The target is a transcriptional regulator from Pseudomonadota, possibly a single domain of it.

Target sequence: MKKTAAPADSGKPIEPILPRVGLSKWAQIAPFIPMCRESWRKLGLAGKAPQPIRMSRTHSCYSNAEVHWWLQHPLGYAMAPHEGQEAA

Starting nanobody, numbered sequentially along the chain: QVQLVETGGGSVQAGDSLTLSCAASERTDNAIAMGWYRQVPGKEREPVAALNFILPIPNYADSVEGRFTISRDNAKNTMYLRMSSLKPEDTAVYYCAALRLSGDHPLAVYWGQGTQVTVSS

A model of the two together, with the target as the first chain:
Amino acid sequence: MKKTAAPADSGKPIEPILPRVGLSKWAQIAPFIPMCRESWRKLGLAGKAPQPIRMSRTHSCYSNAEVHWWLQHPLGYAMAPHEGQEAA
Amino acid sequence: QVQLVETGGGSVQAGDSLTLSCAASERTDNAIAMGWYRQVPGKEREPVAALNFILPIPNYADSVEGRFTISRDNAKNTMYLRMSSLKPEDTAVYYCAALRLSGDHPLAVYWGQGTQVTVSS
Repeated sequence: MKKTAAPADSGKPIEPILPRVGLSKWAQIAPFIPMCRESWRKLGLAGKAPQPIRMSRTHSCYSNAEVHWWLQHPLGYAMAPHEGQEAA
Repeated sequence: QVQLVETGGGSVQAGDSLTLSCAASERTDNAIAMGWYRQVPGKEREPVAALNFILPIPNYADSVEGRFTISRDNAKNTMYLRMSSLKPEDTAVYYCAALRLSGDHPLAVYWGQGTQVTVSS
């Protein structure tokens, strides 16, 4: 995103919206993440981005709150203690 | 490999201003964020200011908000920390840091070697 301004609703383009609460799959967060999924996964394993919450063997989600925090403070997230590494 | 070089440190009096520069050896177009940390001997390194390149919003530690300003000159691959109303407690080694995308490697935080800022009463 270039700026935090809300887009106009004219012409019916639908921009992705990431909710501030709840869980989202990779496909829902991907428009906001400036890297491919594998890079994001590796960053999470290194404790420098939110790790997925495993919902089942084949389904993982991300905390919307954690993704929003990372988007606002990516360097601070990377430097913070890694208490968020506990899987749910 | 990106190398970060801090300049602009020195000794000043309380109330003075000082501007630190962080020059990158390569383009930082793939950086996610850059920022400044500081460390006093015997203490942990603490955040001072950061510039988020995803959401271009500066963030500041409470202790420096209103006094310090972070900015970036994309054309020169240089980030600045303008420090005003300096206090003796701002005395520390100031480090530039960057979080970058890396191809096959996990993203790393890259650090400069640091520049000393000393503020006398």

All structures and binding changes here are computed predictions, not laboratory measurements.

## Arginine at 32

What does I32R do in the nanobody's CDR1?

It is predicted to impair binding. Ile32 rests against target Trp70 and Pro74, while the arginine variant has no reliable placement. A charge probably suits this nonpolar surface poorly. The starting design remains the baseline, which only an improved variant replaces.

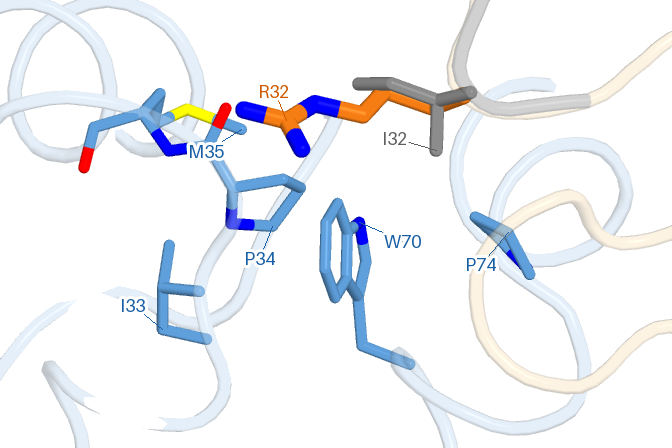
I32R overlaid near target Trp70 and Pro74, with the old side chain gray, the new one orange and target residues blue. Here and below, any dashes link polar atoms that lie close in one sampled model; the text goes by what most predictions agree on, which may be fewer bonds.

## Valine at 54

How does I54V fare in CDR2?

The result is a predicted loss. Ile54 touches target Pro34, Trp70 and Leu71, and with valine the binding geometry becomes uncertain. One carbon fewer may weaken the packing, at least in this baseline.

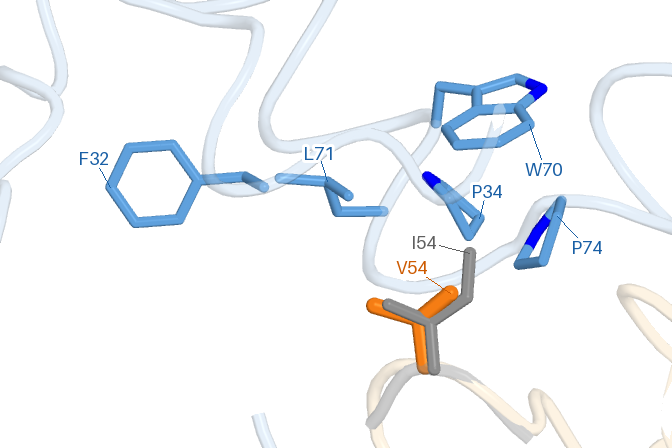
I54V overlaid near target Pro34, Trp70 and Leu71.

## Positions 52 and 109

What follows from N52V+V109E?

The pair is predicted to diminish binding. Asn52 in CDR2 hydrogen-bonds to the backbone of target Leu71 and Gln72, which a valine side chain cannot do. Val109 in CDR3 lies against target Leu75 and Met79, where glutamate introduces a charge. The variant docks ambiguously, and either mutation could be responsible.

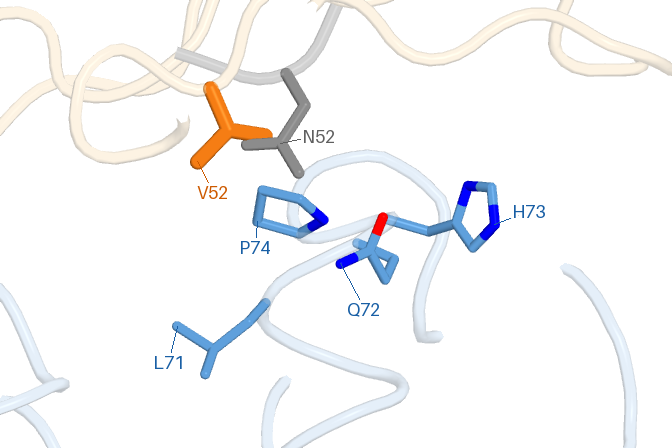
N52V beside target Leu71, Gln72 and Pro74.

## Positions 35 and 107

What is the effect of G35S+L107G?

Together they are predicted to be harmful. Gly35 in CDR1 only grazes target Leu75, while Leu107 in CDR3 meets target Leu43. No clear arrangement emerges for the variant. Serine may crowd its surroundings, or the new glycine may loosen CDR3.

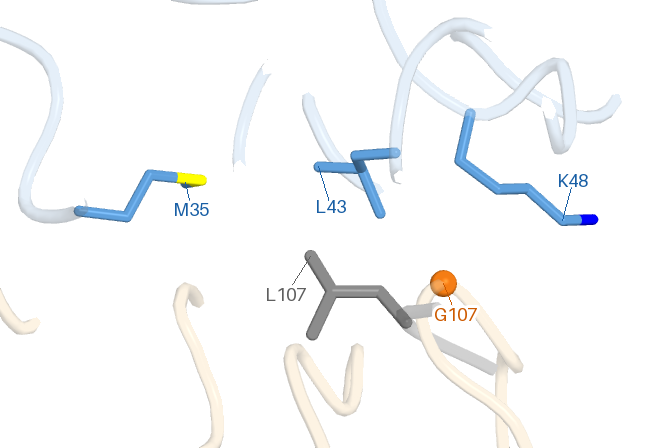
L107G near target Met35, Leu43 and Lys48.

## Positions 33 and 57

Where does A33Y+I57N lead?

It brings a predicted loss. Ala33 in CDR1 sits against target Leu75, whereas Ile57 in CDR2 has no consistent partner. The variant cannot be placed with confidence. Tyrosine may be too large for the alanine's space, though the asparagine could also matter.

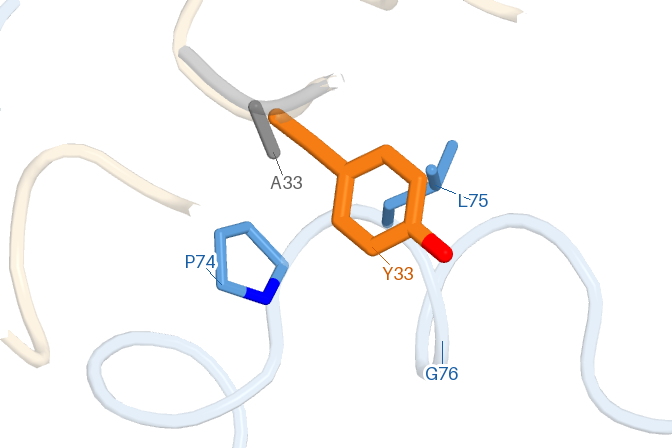
A33Y overlaid near target Pro74 and Leu75.

## Asparagine at 99

How does CDR3 respond to L99N?

This mutation is predicted to impair binding. Leu99 nestles against target Pro74, Leu75 and Ala78, and the variant lacks a dependable fit. Asparagine is similar in size but polar, and these side chains offer it no hydrogen bonds, which likely explains the loss.

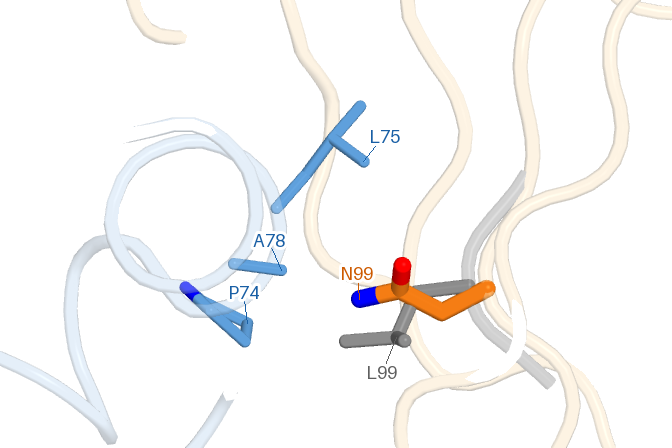
L99N overlaid near target Pro74, Leu75 and Ala78.

## Positions 54 and 59

What happens with I54W+N59Y in CDR2?

The combination is predicted to diminish binding, and the model settles on no clear complex. Tryptophan may overfill Ile54's place beside target Pro34 and Trp70. Tyrosine may disrupt Asn59's hydrogen bonds to target His73 and the Gln72 backbone. Their effects cannot be separated.

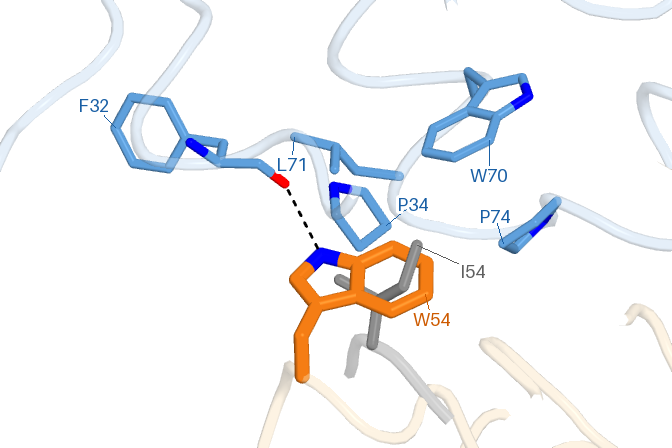
I54W beside target Pro34, Trp70 and Leu71.

## Leucine at 32

What does I32L do in CDR1?

It is predicted to boost binding. Leu32 retains target Trp70 and trades Pro74 for Met35. Binder Ile54 picks up target Pro74, Val109 moves from target Leu75 to Lys48, and Leu107 leaves target Leu43. Leucine stays nonpolar but branches farther out, which may fit better. This variant becomes the baseline.

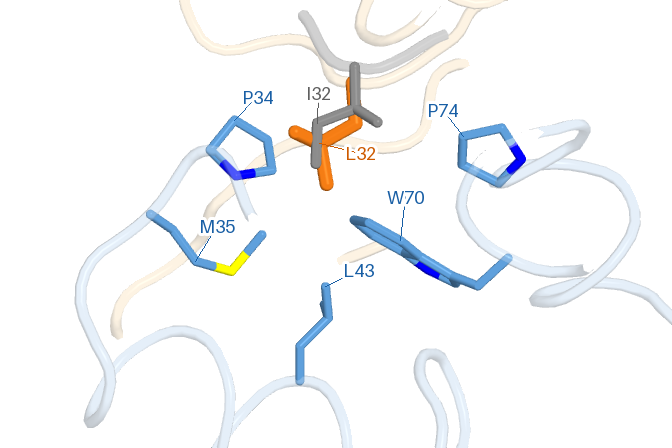
I32L among target Met35, Trp70 and Pro74.

## Positions 50 and 59

How does A50L+N59Q fare in CDR2?

The outcome is a large predicted loss, with no trustworthy docking. Ala50 just brushes target His73, while Asn59 leans on it and hydrogen-bonds to the target's Gln72 backbone. Both replacements are longer, so either might crowd this spot.

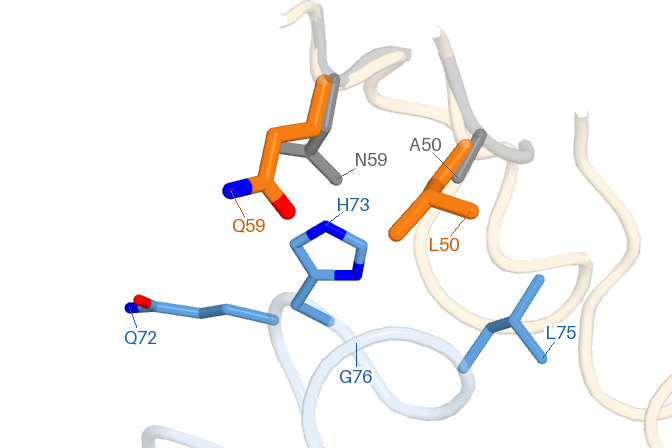
A50L+N59Q overlaid near target Gln72 and His73.

## Arginine at 56

What comes of P56R in CDR2?

It is predicted to be harmful. Neither proline nor arginine touches the target consistently. The binder shifts, restoring Leu107's contact with target Leu43 and Val109's with target Leu75, so the contacts do not explain the loss.

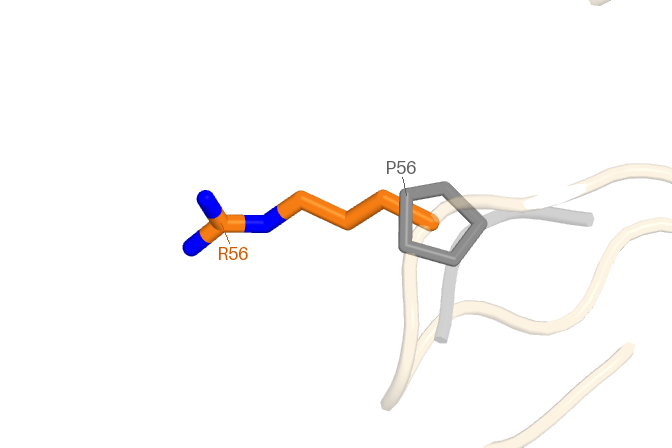
P56R, with no target residue close enough to draw.

## Glutamate at 109

What does V109E do alone?

It is predicted to impair binding severely. Val109 now packs against target Lys48 and Met79, and the glutamate variant has no well-defined position. Despite the nearby lysine, this baseline apparently cannot accommodate the charge.

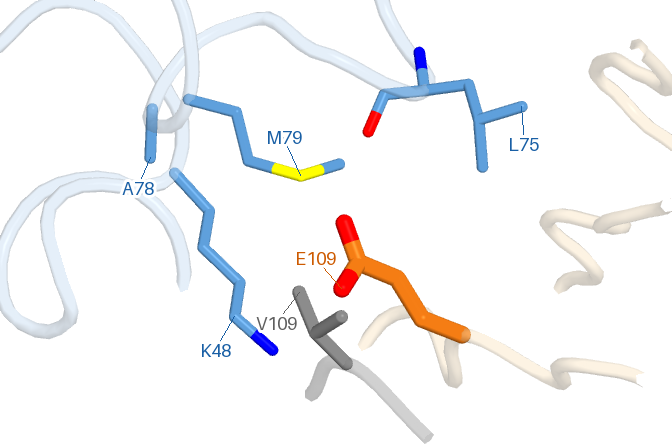
V109E near target Lys48, Leu75 and Met79.

## Proline at 107

How does L107P affect CDR3?

It is predicted to improve binding. Leu107 has no lasting contact in the baseline, but Pro107 meets the target helix at Lys42, Leu43 and Ala46. Proline's rigid ring may hold the loop against it.

Elsewhere, binder Leu32 exchanges target Trp70 for Leu43, Leu99 exchanges target Leu75 for Lys48, and Val109 does the reverse. The baseline now carries I32L+L107P.

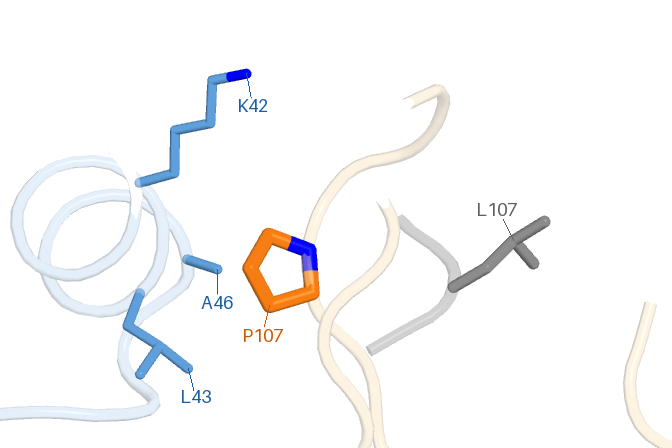
L107P beside target Lys42, Leu43 and Ala46.

## Positions 54 and 58

What is the effect of I54V+P58I in CDR2?

The pair gives a predicted gain. Val54 keeps isoleucine's contacts with target Pro34, Trp70 and Pro74. Position 58 has no steady contact before or after, but neighboring Ile57 now reaches target Gln72.

Replacing proline may let the loop resettle. Yet I54V alone was a predicted loss in the starting design, and the background has changed, so neither mutation can take sole credit. Both join the baseline.

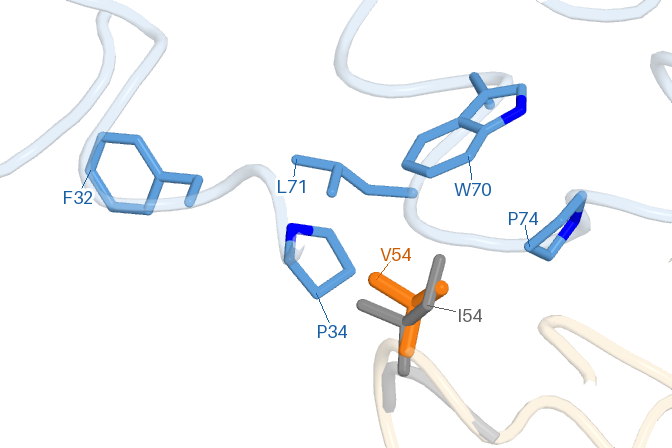
I54V among target Pro34, Trp70 and Pro74.

## Position 56 revisited

What does P56R do in this baseline?

Predicted binding is essentially unchanged. Position 56 again has no regular partner, while binder Ala97 gains target Leu75 and Ile57 loses target Gln72. The contrast with the earlier result suggests that the surrounding sequence matters. Pro56 stays.

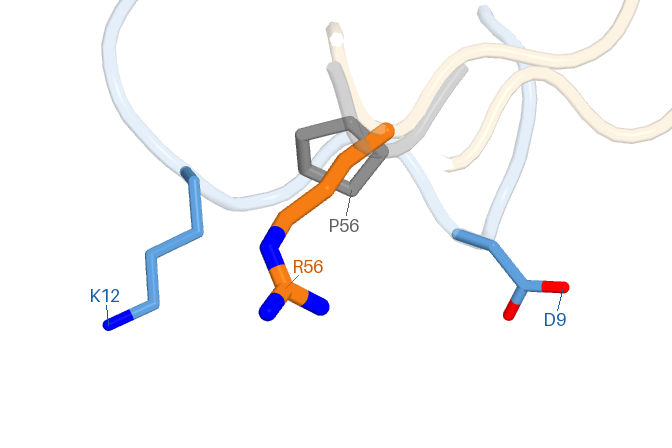
P56R with target Asp9 and Lys12.

## Positions 56 and 109

What happens with P56R+V109E?

The pair is predicted to be harmless, though no better than the baseline. The binder shifts, and Arg56 skims target Ala6 and Pro7. Glu109 gives up valine's contact with target Met79 but retains Leu75, forms a salt bridge with target Lys48 and hydrogen-bonds to the target's Gly76 backbone. Framework Tyr37 also bonds to the backbone of target Leu75.

These polar partners may offset the cost of the charge in this setting. Neither mutation is kept.

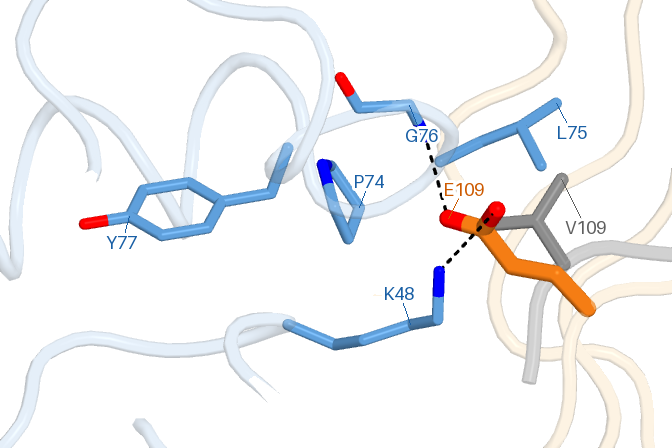
V109E beside target Lys48, Leu75 and Gly76.

## Phenylalanine at 99

How does L99F fare in CDR3?

It is predicted to diminish binding sharply. Leu99 touches target Lys48, Pro74 and Ala78. Phenylalanine keeps only Pro74 of these and lies against target Trp70 and Leu75 instead, while binder Ile57 loses target Gln72. Taken with L99N, this suggests that shape matters here as well as hydrophobicity.

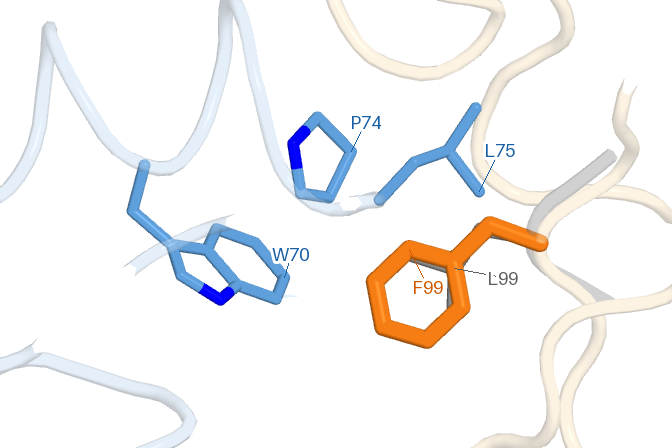
L99F near target Trp70, Pro74 and Leu75.

## Leucine at 107

What does the reversion P107L do?

It produces a predicted loss. Pro107 contacts target Lys42 and Leu43, whereas leucine holds neither steadily. Binder Ala97 and Leu99 gain target Leu75, apparently without compensating. This supports the idea that proline seats CDR3 against the helix.

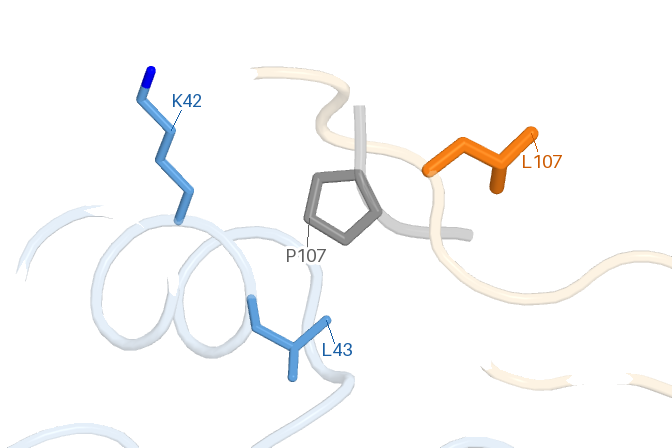
P107L near target Lys42 and Leu43.

## Positions 33 and 54

Where does A33W+V54Q lead?

The variant is predicted to be very harmful, and its placement is unresolved. Ala33 fits against target Pro74 and Leu75, where tryptophan may lack room. Val54 contacts target Pro34, Trp70 and Pro74, a nonpolar patch that may disfavor glutamine. Either or both could drive the loss.

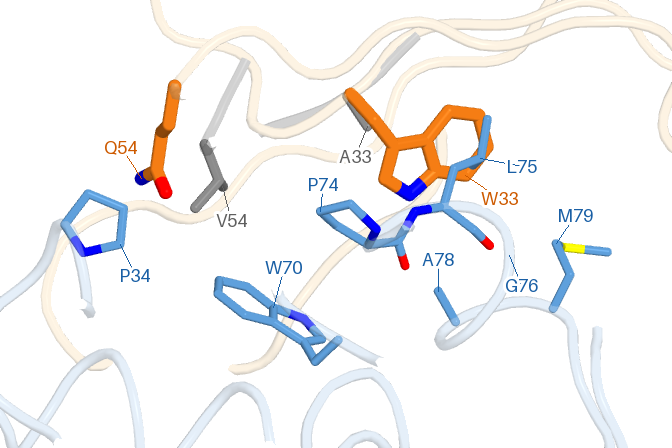
A33W+V54Q overlaid near target Pro34, Trp70, Pro74 and Leu75.

## Isoleucine at 101

What follows from L101I in CDR3?

The mutation is predicted to leave binding about the same. Isoleucine preserves leucine's contact with target Met35 and adds target Ser39 and Leu43. The site seems to accept either shape, and extra contacts need not bring a predicted gain. Leu101 stays.

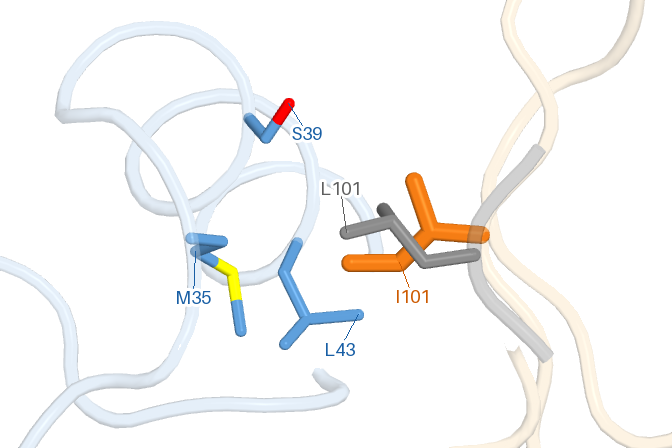
L101I beside target Met35, Ser39 and Leu43.

## What the predictions favor

The best design carries I32L+I54V+P58I+L107P. It is predicted to bind far better than the start, with moderate confidence in the modelled interface.

Final sequence: QVQLVETGGGSVQAGDSLTLSCAASERTDNALAMGWYRQVPGKEREPVAALNFVLPIINYADSVEGRFTISRDNAKNTMYLRMSSLKPEDTAVYYCAALRLSGDHPPAVYWGQGTQVTVSS

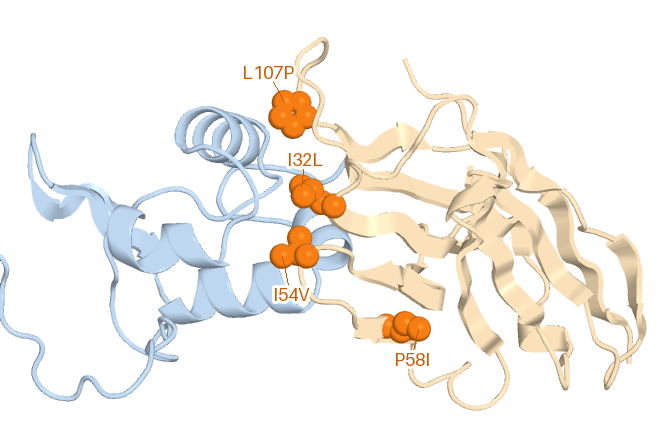
The final complex, with the target pale blue, the binder pale orange and the changed side chains as orange spheres.

The predictions favor compact, nonpolar packing around the target's Trp70 to Met79 stretch. The binder supplies Ala33, Val54, Leu55, Leu99 and Val109 there, along with framework Tyr37 and Trp111. Asn52 adds hydrogen bonds to the backbone of target Leu71 and Gln72, and Asn59 rests on target His73.

The neighboring patch of target Met35, Lys42 and Leu43 favors leucine at binder position 32, leucine or isoleucine at 101, and proline at 107.

The predictions argue against arginine at 32 and against asparagine or phenylalanine at 99. Large rings at 33 or 54, glutamine at 54, and replacements of Ala50, Asn52 or Asn59 also look risky, though these appear only in paired mutations. Val54, Arg56 and Glu109 each fare differently in different backgrounds, so they are best judged within the whole design.